# Greasy Patches Among Charges: A Binder for a Helical Surface

How does a small protein hold a surface on which greasy and charged side chains stand side by side? The target here is a DUF2564 family protein from Bacillaceae. Its site is mostly helical. It offers Tyr11, Leu14, Met19, Phe68, Phe71 and Leu75 for packing, but among them stand the bases Lys15, Lys22 and Lys78 and the acids Glu18, Glu25, Glu70 and Glu74. A binder has to cover the first group while answering the charges of the second.

Structures and effects on binding alike are computed here, not measured, and whether any of these designs really binds is unknown.

Target sequence: MTRPSEERYGYNELKQVEMAIKSAEHMVGQATRSMDEGQLQAATQALEDAKKQYYDAFSHQTGVDQAFFEFSSELIDKLSHQLDEARD

Starting binder: SEEEAVEFVEEVVREFLEENGLEDFEVDVSPEMLDENTPVVSVAVTPEAEEDGFLMLFFVDVDGASEEEIRAEVERYIEMMARAYRKWKRKLQ

Modelled complex:
């Protein structure tokens, strides 16, 4: 049975956005614990990939998912701030 | 187990929803793999009146995570969701 949320237009695309953000969160966490430059660069790339998926999904949305994109934007901003702090 | 993690995450999600005054939400929790080696738990939260258009989706780490770590992660997401929901509701008024 399909969950009710899974029947929304673009659900799989939104799910991919959140998966990309979660993957970036893992990469940022690893990089900030190690402070390894290679890991920091990889985390930066993962976050950029998540942003790209975010904006691609945003370009397809019809306005009904505004809260989702605000939530996801805040997650992305927090990760970006963490990386900025780590590189100082 | 996978089943125990799913049940615990749902319990914690509902607990924090209640603490944030968001008791009338549908919660759908499922096991997922972030990649081939990374189990997570998918959480979808919507108002019971789904046609209102609010949807929140996030993934909780459960592999090697303590109950305290899971609670902390869920708390973060639910507090962020609550802010987004209140903004969205104000827009409807």
């Amino acid at each position: 049975m399909t969950r009710p949320s899974e029947e929304r237009y673009g659900y799989n695309e939104l799910k991919q956005v959140e998966m990309a953000i979660k993957s970036a969160e893992h990469m940022v966490g690893q990089a900030t614990r190690s402070m390894d430059e290679g890991q920091l660069q990889a985390a930066t790339q993962a976050l950029e990939d998540a942003k790209k998926q975010y904006y691609d999904a945003f370009s397809h949305q019809t306005g009904v998912d505004q809260a989702f994109f605000e939530f996801s934007s805040e997650l992305i901003d927090k990760l970006s701030h963490q990386l900025d702090e780590a590189r100082d | 187990s996978e089943e125990e993690a799913v049940e615990f995450v749902e319990e914690v999600v509902r607990e924090f929803l209640e603490e944030n005054g968001l008791e009338d939400f549908e919660v759908d929790v499922s096991p997922e793999m972030l990649d081939e080696n990374t189990p997570v738990v998918s959480v979808a939260v919507t108002p019971e009146a789904e046609e209102d258009g609010f949807l929140m989706l996030f993934f909780v780490d459960v592999d090697g995570a303590s109950e305290e770590e899971i609670r902390a992660e869920v708390e973060r997401y639910i507090e962020m969701m609550a802010r987004a929901y209140r903004k969205w509701k104000r827009k409807l008024q």

The starting binder, 93 residues long, sets strands 1 and 3 and helix 2 against the site. It is the first incumbent. Each trial changes the incumbent of the moment, and a variant takes its place only if predicted to bind better.

## Strand 3 and the helix beside it

The first trial makes two changes: phenylalanine 54 to glycine, in the loop before strand 3, and leucine 57 to proline, on the strand itself. Phe54 packs on the target's Ala67, and Leu57 on its Tyr11, Lys15 and Phe68. Per the model, the pair probably impairs recognition of the target, and severely, so the incumbent stays. Gly54 makes only marginal contact with the target's Val64 and Asp65, while Pro57 meets Leu14 and Lys15 but loses both aromatic partners. Lost nonpolar contact is a likely reason, though the two changes cannot be separated.

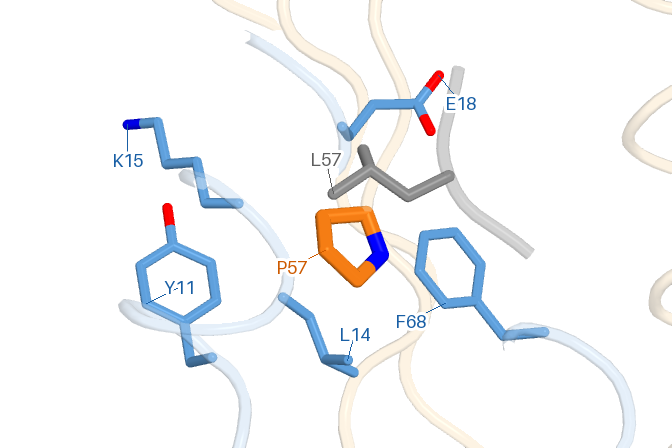
Leucine 57 to proline, with the old side chain gray, the new one orange and the target's Tyr11, Leu14, Lys15, Glu18 and Phe68 blue. These views use one predicted model apiece and draw its polar contacts as dashes; only those that persist from model to model count as bonds in the text.

The second trial combines leucine 55 to glutamine on strand 3 with methionine 80 to phenylalanine and lysine 91 to phenylalanine on helix 2. Leu55 packs on the target's Tyr11, Met80 on its Phe71, Glu74 and Leu75, and Lys91 both packs on and hydrogen-bonds to its Gln66. Now, when it comes to these three together, predicted binding to the target gets much worse, and the incumbent is kept. The model settles on no reliable arrangement for the variant, so contacts cannot explain the result.

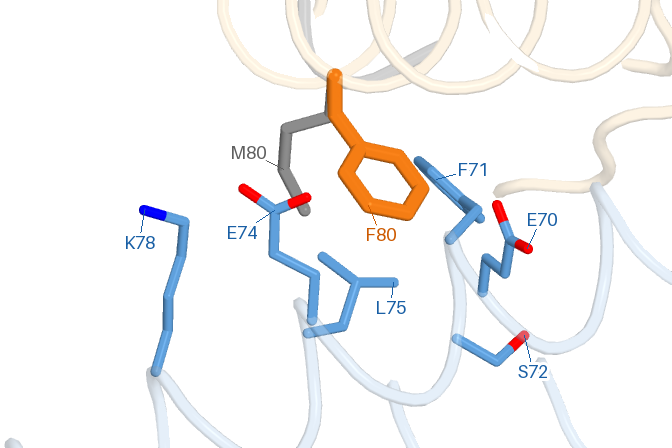
Methionine 80 to phenylalanine, laid onto the earlier design's pose, near the target's Glu70, Phe71, Glu74 and Leu75.

Here serine 42 to aspartate, on strand 2, is examined together with methionine 80 to histidine. Ser42 has no steady contact with the target; Met80 has the partners just described. Predicted binding to the target is strongly diminished by the pair, and the incumbent remains. Asp42 forms a salt bridge with the target's Lys15 but sits close to the like-charged Glu18. His80 still packs on Phe71 and hydrogen-bonds to Glu74, but gives up Leu75. Histidine's polarity may suit this greasy patch less well, though the share due to Asp42 is unknown.

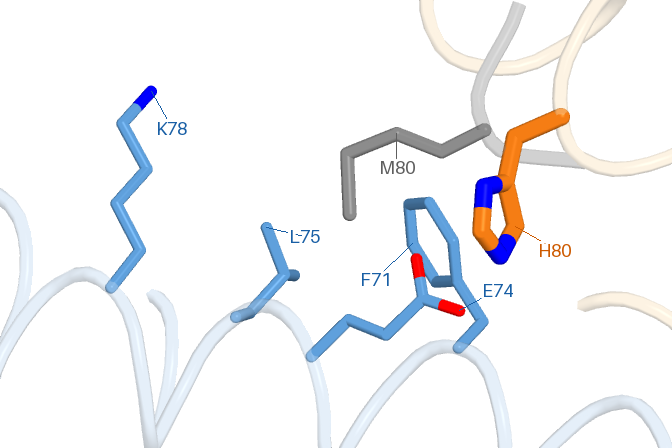
Methionine 80 to histidine, with the target's Phe71, Glu74, Leu75 and Lys78.

## Phenylalanine 59 and the surrounding positions

The fourth trial changes glutamate 50 to tyrosine, in a loop, and phenylalanine 59 to methionine, on strand 3. Glu50 has no steady target contact. Phe59 packs on the target's Lys15, Glu18, Met19 and Lys22, and its backbone hydrogen-bonds to Lys22. Per the model, the two changes probably leave recognition of the target intact, and the incumbent holds its place. Tyr50 gains packing on the target's Pro4, while Met59 keeps every contact of Phe59. Methionine is also large and nonpolar, which probably explains the tolerance.

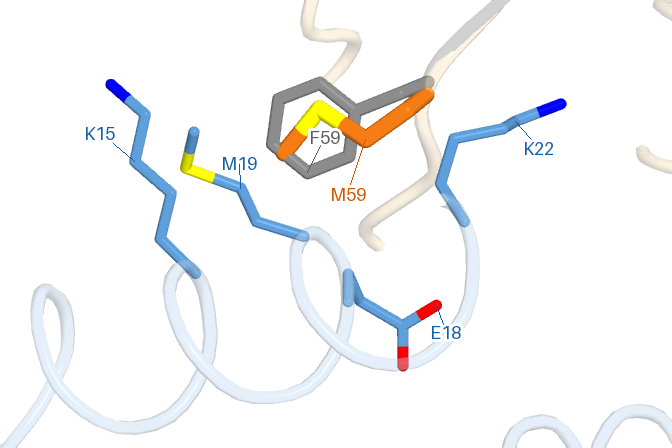
Phenylalanine 59 to methionine, with the target's Lys15, Glu18, Met19 and Lys22.

Next come serine 30 to tryptophan, on strand 1, and glutamate 73 to serine, on helix 2. Ser30 has no steady contact; Glu73 forms a salt bridge with the target's Lys22, although the like-charged Glu25 is close. Now, when it comes to this pair, predicted binding to the target gets much worse, and the incumbent is unchanged. No dependable pose emerges. Serine cannot replace glutamate's charge opposite Lys22, which may contribute, but the effect of Trp30 cannot be told apart.

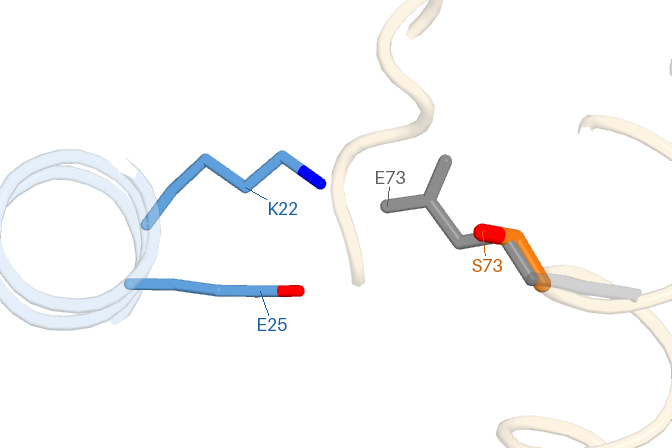
Glutamate 73 to serine, laid onto the earlier design's pose, near the target's Lys22 and Glu25.

Here phenylalanine 54 to tyrosine and leucine 57 to tryptophan are examined. As before, Phe54 packs on the target's Ala67, and Leu57 on Tyr11, Lys15 and Phe68. Predicted binding to the target is diminished by the two together, and the incumbent stays. Tyr54 only grazes the target's Phe68, and Trp57 keeps Tyr11 and Lys15 but loses Phe68. The binder's Ala84 gains contact with Phe71. The bulk of tryptophan may be hard to place here, but the trial does not isolate it.

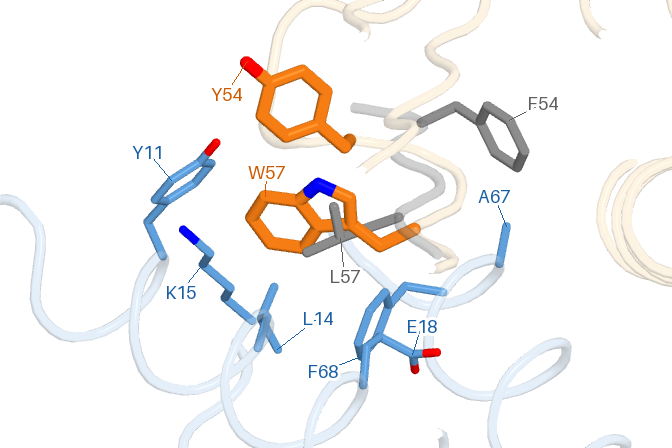
Leucine 57 to tryptophan and phenylalanine 54 to tyrosine, with the target's Tyr11, Lys15, Ala67 and Phe68.

## Strand 1 and the outer loop

The seventh trial makes three changes: aspartate 28 to phenylalanine and leucine 34 to lysine, both on strand 1, and glutamate 50 to isoleucine. Only Leu34 has steady target contacts, with Met19 and Lys22. Per the model, the set probably impairs recognition of the target, by a wide margin, and the incumbent is retained. Phe28 packs on the target's Met1, Thr2 and Pro4, and Ile50 finds no steady partner. Lys34 keeps Met19 and adds packing and a hydrogen bond to His26, but loses its packing on Lys22. Placing a positive charge in the neighborhood of Lys22 is a plausible cost.

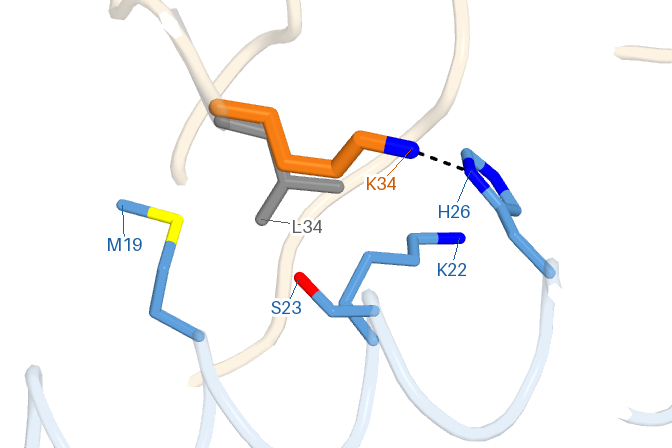
Leucine 34 to lysine, with the target's Met19, Lys22, Ser23 and His26.

The next trial joins phenylalanine 59 to methionine with glutamate 73 to aspartate and lysine 87 to glutamate, the last two on helix 2. Phe59 and Glu73 have the contacts already described, and Lys87 lies at the fringe of the target's Glu70. Now, when it comes to this trio, predicted binding to the target gets much worse, and the incumbent stands. The modelled pose is unreliable. One suspect is Glu87, which would bring a negative charge toward Glu70; Met59 was tolerated in its earlier pairing.

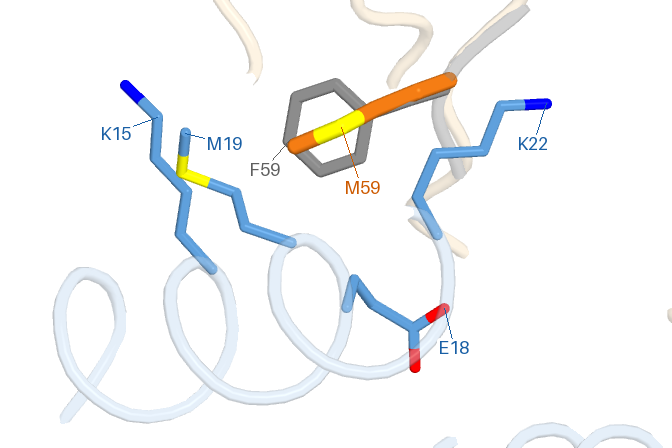
Phenylalanine 59 to methionine, laid onto the earlier design's pose, near the target's Lys15, Glu18, Met19 and Lys22.

Here serine 30 to alanine, glutamate 50 to arginine and phenylalanine 59 to leucine are examined. Ser30 and Glu50 lack steady contacts, while Phe59 keeps its four packing partners and its backbone hydrogen bond. Predicted binding to the target is essentially unaffected by the set, so the incumbent stays. Ala30 touches nothing steadily, and Arg50 makes slight contact with the target's Arg8, Tyr9 and Asp65. Leu59 loses Lys15 but keeps the rest, and the binder's Met56 gains Phe68. Leucine's nonpolar side chain probably suffices at position 59.

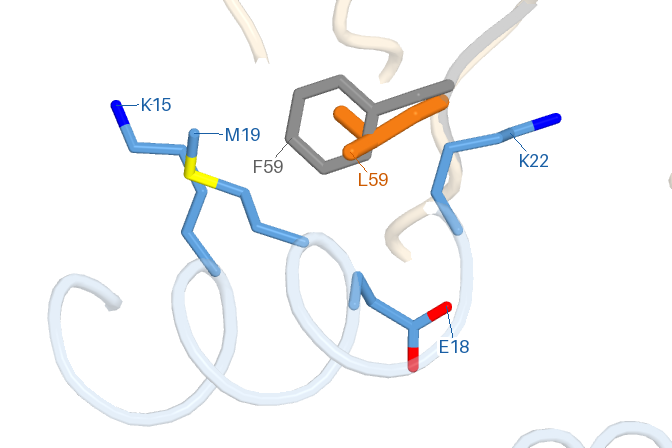
Phenylalanine 59 to leucine, with the target's Lys15, Glu18, Met19 and Lys22.

## The face of helix 2

The tenth trial changes methionine 80 to isoleucine and tryptophan 88 to tyrosine. Met80 packs on the target's Phe71, Glu74 and Leu75, and Trp88 on its Ala67. Per the model, the pair probably enhances recognition of the target, and this variant becomes the new incumbent. Ile80 keeps Phe71 and Glu74 and exchanges Leu75 for Lys78; Tyr88 keeps Ala67. Elsewhere on the binder, Ser30 gains a hydrogen bond to the target's Arg3, Met81 reaches Phe71 and Ala84 reaches Glu70. Both replacements preserve the main packing, but their shares in the gain are unknown.

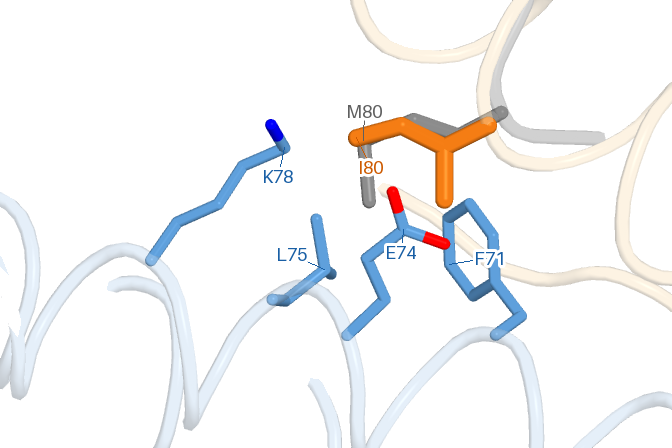
Methionine 80 to isoleucine, with the target's Phe71, Glu74, Leu75 and Lys78.

Against this incumbent, the next trial sets serine 42 to proline, leucine 55 to lysine and isoleucine 80 to phenylalanine. Ser42 makes only slight contact with the target's Arg3, Leu55 packs on Arg8, and Ile80 on Phe71, Glu74 and Lys78. Now, when it comes to these changes, predicted binding to the target gets much worse, and the incumbent is kept. The whole pose shifts. Pro42 packs on Tyr11, Lys55 has only marginal contacts, and Phe80 meets Glu70, Phe71 and Glu74. Phe59 gains Tyr11 and Leu14, but Glu32 loses its salt bridge with Lys15, a loss that may account for part of the result.

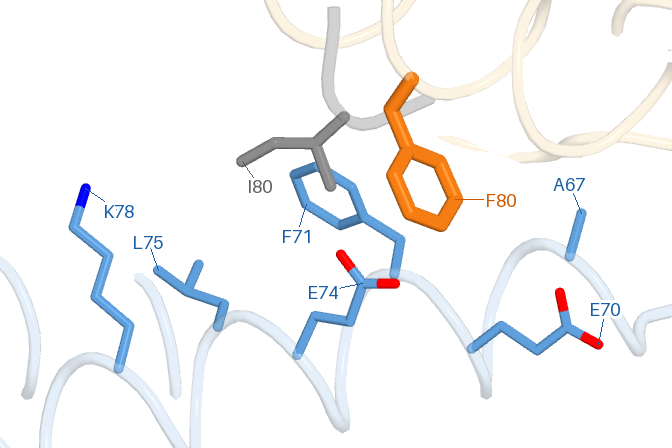
Isoleucine 80 to phenylalanine, with the target's Glu70, Phe71, Glu74 and Lys78.

## Strand 2 and the edge of strand 3

Here serine 42 to glutamate and leucine 57 to isoleucine are examined. Ser42 still barely reaches the target's Arg3, and Leu57 packs on Tyr11, Lys15 and Glu18. Predicted binding to the target is enhanced by the pair, which becomes the new incumbent. Glu42 forms salt bridges with Arg3 and Lys15 and a hydrogen bond with Tyr11, despite the nearby Glu6. Ile57 keeps its partners and adds Leu14 and Phe68. A negative charge between two positive ones probably helps, though Ile57 may share the credit.

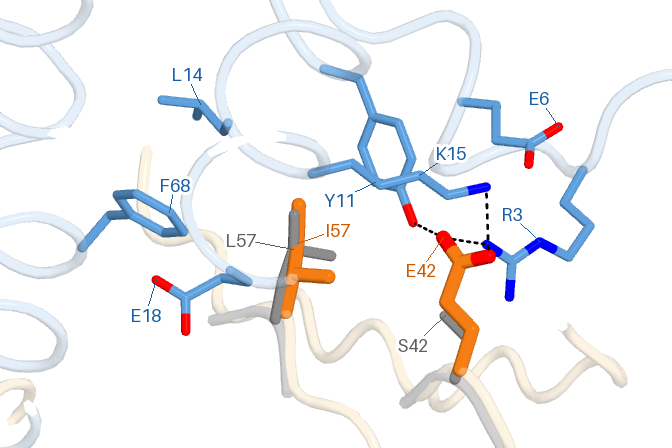
Leucine 57 to isoleucine and serine 42 to glutamate, with the target's Arg3, Tyr11, Leu14, Lys15 and Phe68.

The thirteenth trial changes phenylalanine 54 to threonine, leucine 55 to alanine and methionine 81 to alanine. Phe54 packs on the target's Ala67, Leu55 on Arg8 and Tyr11, and Met81 on Phe71. Per the model, the three probably leave recognition of the target intact, and the incumbent stays. Thr54 packs on Asp65 and Ala67, and its side chain hydrogen-bonds to the backbone of Val64. Ala55 only brushes Phe68, while Ala81 keeps Phe71. The new hydrogen bond may offset some lost packing.

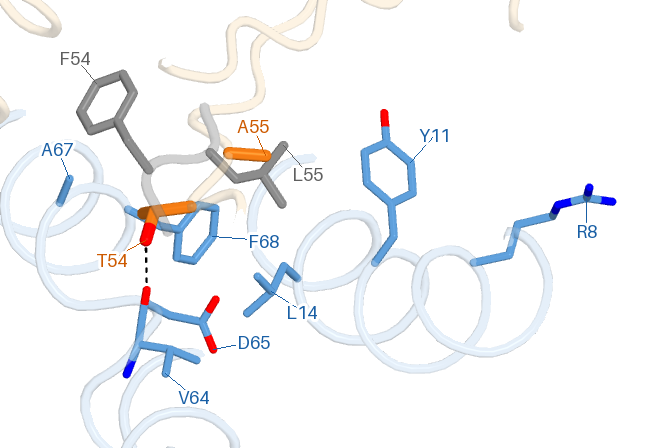
Phenylalanine 54 to threonine and leucine 55 to alanine, with the target's Arg8, Tyr11, Val64, Asp65 and Ala67.

The following trial pairs phenylalanine 54 to threonine with methionine 56 to alanine, on strand 3. Phe54 again starts on the target's Ala67, and Met56 on Ala67, Phe68 and Phe71. Now, when it comes to this pair, predicted binding to the target stays about where it was, and so does the incumbent. The backbone of Thr54 hydrogen-bonds to Asp65, and Ala56 keeps only Phe71. The neighboring Leu55 loses Arg8 and Tyr11, while Tyr88 gains Gln66. Alanine is small but still nonpolar, which may be enough beside Phe71.

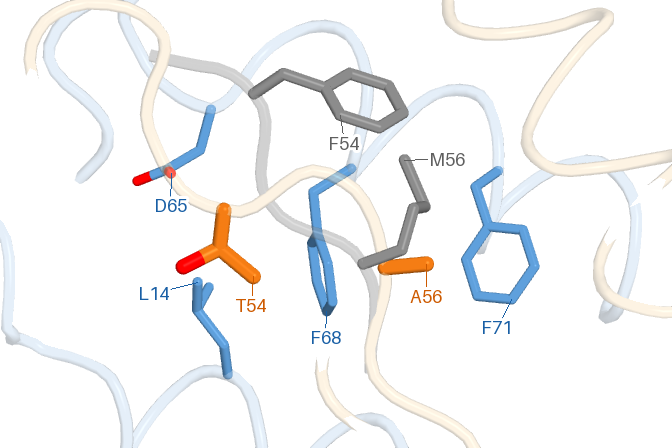
Phenylalanine 54 to threonine and methionine 56 to alanine, with the old binder laid onto the new pose, near the target's Asp65, Phe68 and Phe71.

## Across the strands to helix 2

Here glutamate 32 to methionine and leucine 34 to lysine, both on strand 1, are examined. Glu32 packs on the target's Lys15 and Met19 and forms a salt bridge with Lys15; Leu34 packs on Met19 and Lys22. Predicted binding to the target is diminished by the pair, and the incumbent remains. Met32 keeps the packing but not the salt bridge. Lys34 loses Met19, though it packs on Lys22 and His26 and hydrogen-bonds to Ser23. Both changes make the binder more positive beside target lysines, a probable disadvantage.

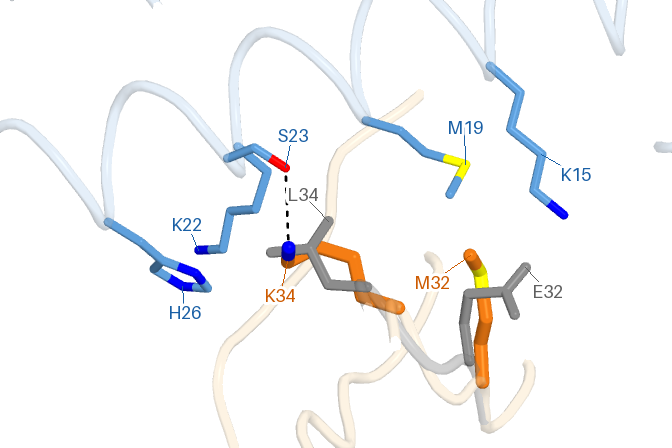
Leucine 34 to lysine and glutamate 32 to methionine, with the target's Lys15, Met19, Lys22, Ser23 and His26.

The sixteenth trial changes leucine 34 to glutamate, glutamate 42 to lysine and phenylalanine 58 to tyrosine. Leu34 packs on the target's Met19 and Lys22, Glu42 holds Arg3, Lys15 and Tyr11, and Phe58, on strand 3, packs on Phe71. Per the model, the set probably impairs recognition of the target, again severely, and the incumbent is unchanged. The pose cannot be trusted in detail. Lys42 would set a positive charge where Glu42 had answered Arg3 and Lys15, a likely but unisolated cause.

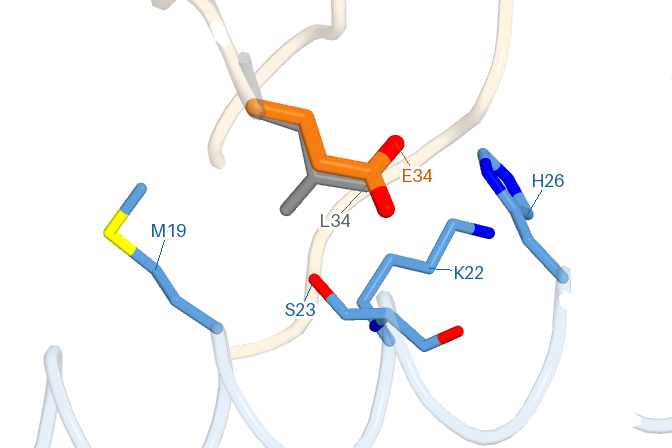
Leucine 34 to glutamate, laid onto the earlier design's pose, near the target's Met19, Lys22, Ser23 and His26.

The next trial brings leucine 55 to alanine, methionine 56 to alanine and, on helix 2, tyrosine 85 to tryptophan. Leu55 packs on the target's Arg8 and Tyr11, Met56 on Ala67, Phe68 and Phe71, and Tyr85 on nothing steadily. Now, when it comes to this trio, predicted binding to the target gets better, and the variant becomes the incumbent. Ala55 makes slight contacts, Ala56 keeps Phe71, and Trp85 packs on Ala67. Asp28 gains a salt bridge with Arg3, and Phe54 reaches Ser5. Trp85's added aromatic surface may help, but no trial tests it alone.

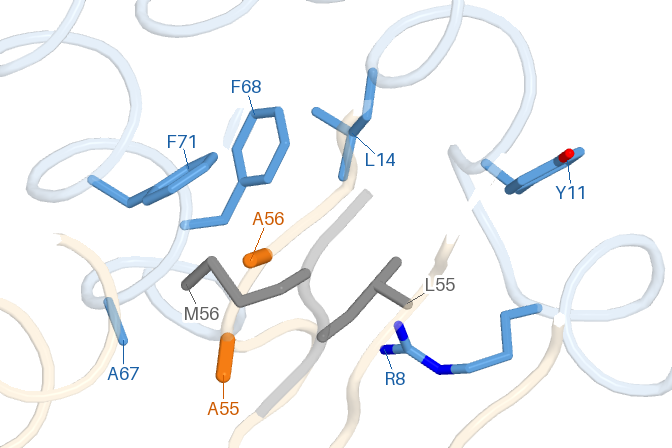
Leucine 55 to alanine and methionine 56 to alanine, with the target's Arg8, Tyr11, Ala67, Phe68 and Phe71.

This was the last trial, and its variant is the best overall, predicted to bind far better than the starting binder.

Final binder: SEEEAVEFVEEVVREFLEENGLEDFEVDVSPEMLDENTPVVEVAVTPEAEEDGFAAIFFVDVDGASEEEIRAEVERYIEIMARAWRKYKRKLQ

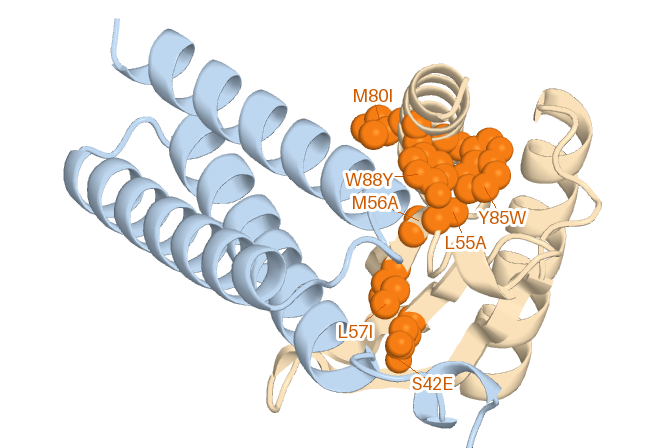
The whole final complex, with the target pale blue, the binder pale orange and the side chains that differ from the start shown as orange spheres.

## What this target wants from a binder

The predictions favor a greasy core framed by acids. On strand 3, position 57 does best with a modest nonpolar side chain: isoleucine is in the final design, while proline and tryptophan appear only in losing combinations. Position 59 accepts phenylalanine, methionine or leucine, although methionine also appears in one failed trio. Alanine seems sufficient at 55 and 56, whereas glutamine and lysine at 55 occur only in variants predicted to be far worse. In the loop, phenylalanine 54 is retained and threonine is tolerated; glycine and tyrosine fare poorly in company.

On helix 2, isoleucine 80 suits the patch around the target's Phe71, while phenylalanine and histidine there come only with large predicted losses. Tryptophan 85 and tyrosine 88 add aromatic contact near Ala67.

The target's bases call for acids: glutamate 32 toward Lys15, glutamate 42 toward Arg3 and Lys15, and glutamate 73 toward Lys22. Leucine 34 is best left nonpolar, since every trial replacing it with a charged residue is predicted to lose. What to avoid, then, is positive charge near Arg3, Lys15 and Lys22, and polar or poorly fitting side chains in the greasy core. Because every trial combined changes, these remain leanings of the model, not isolated effects.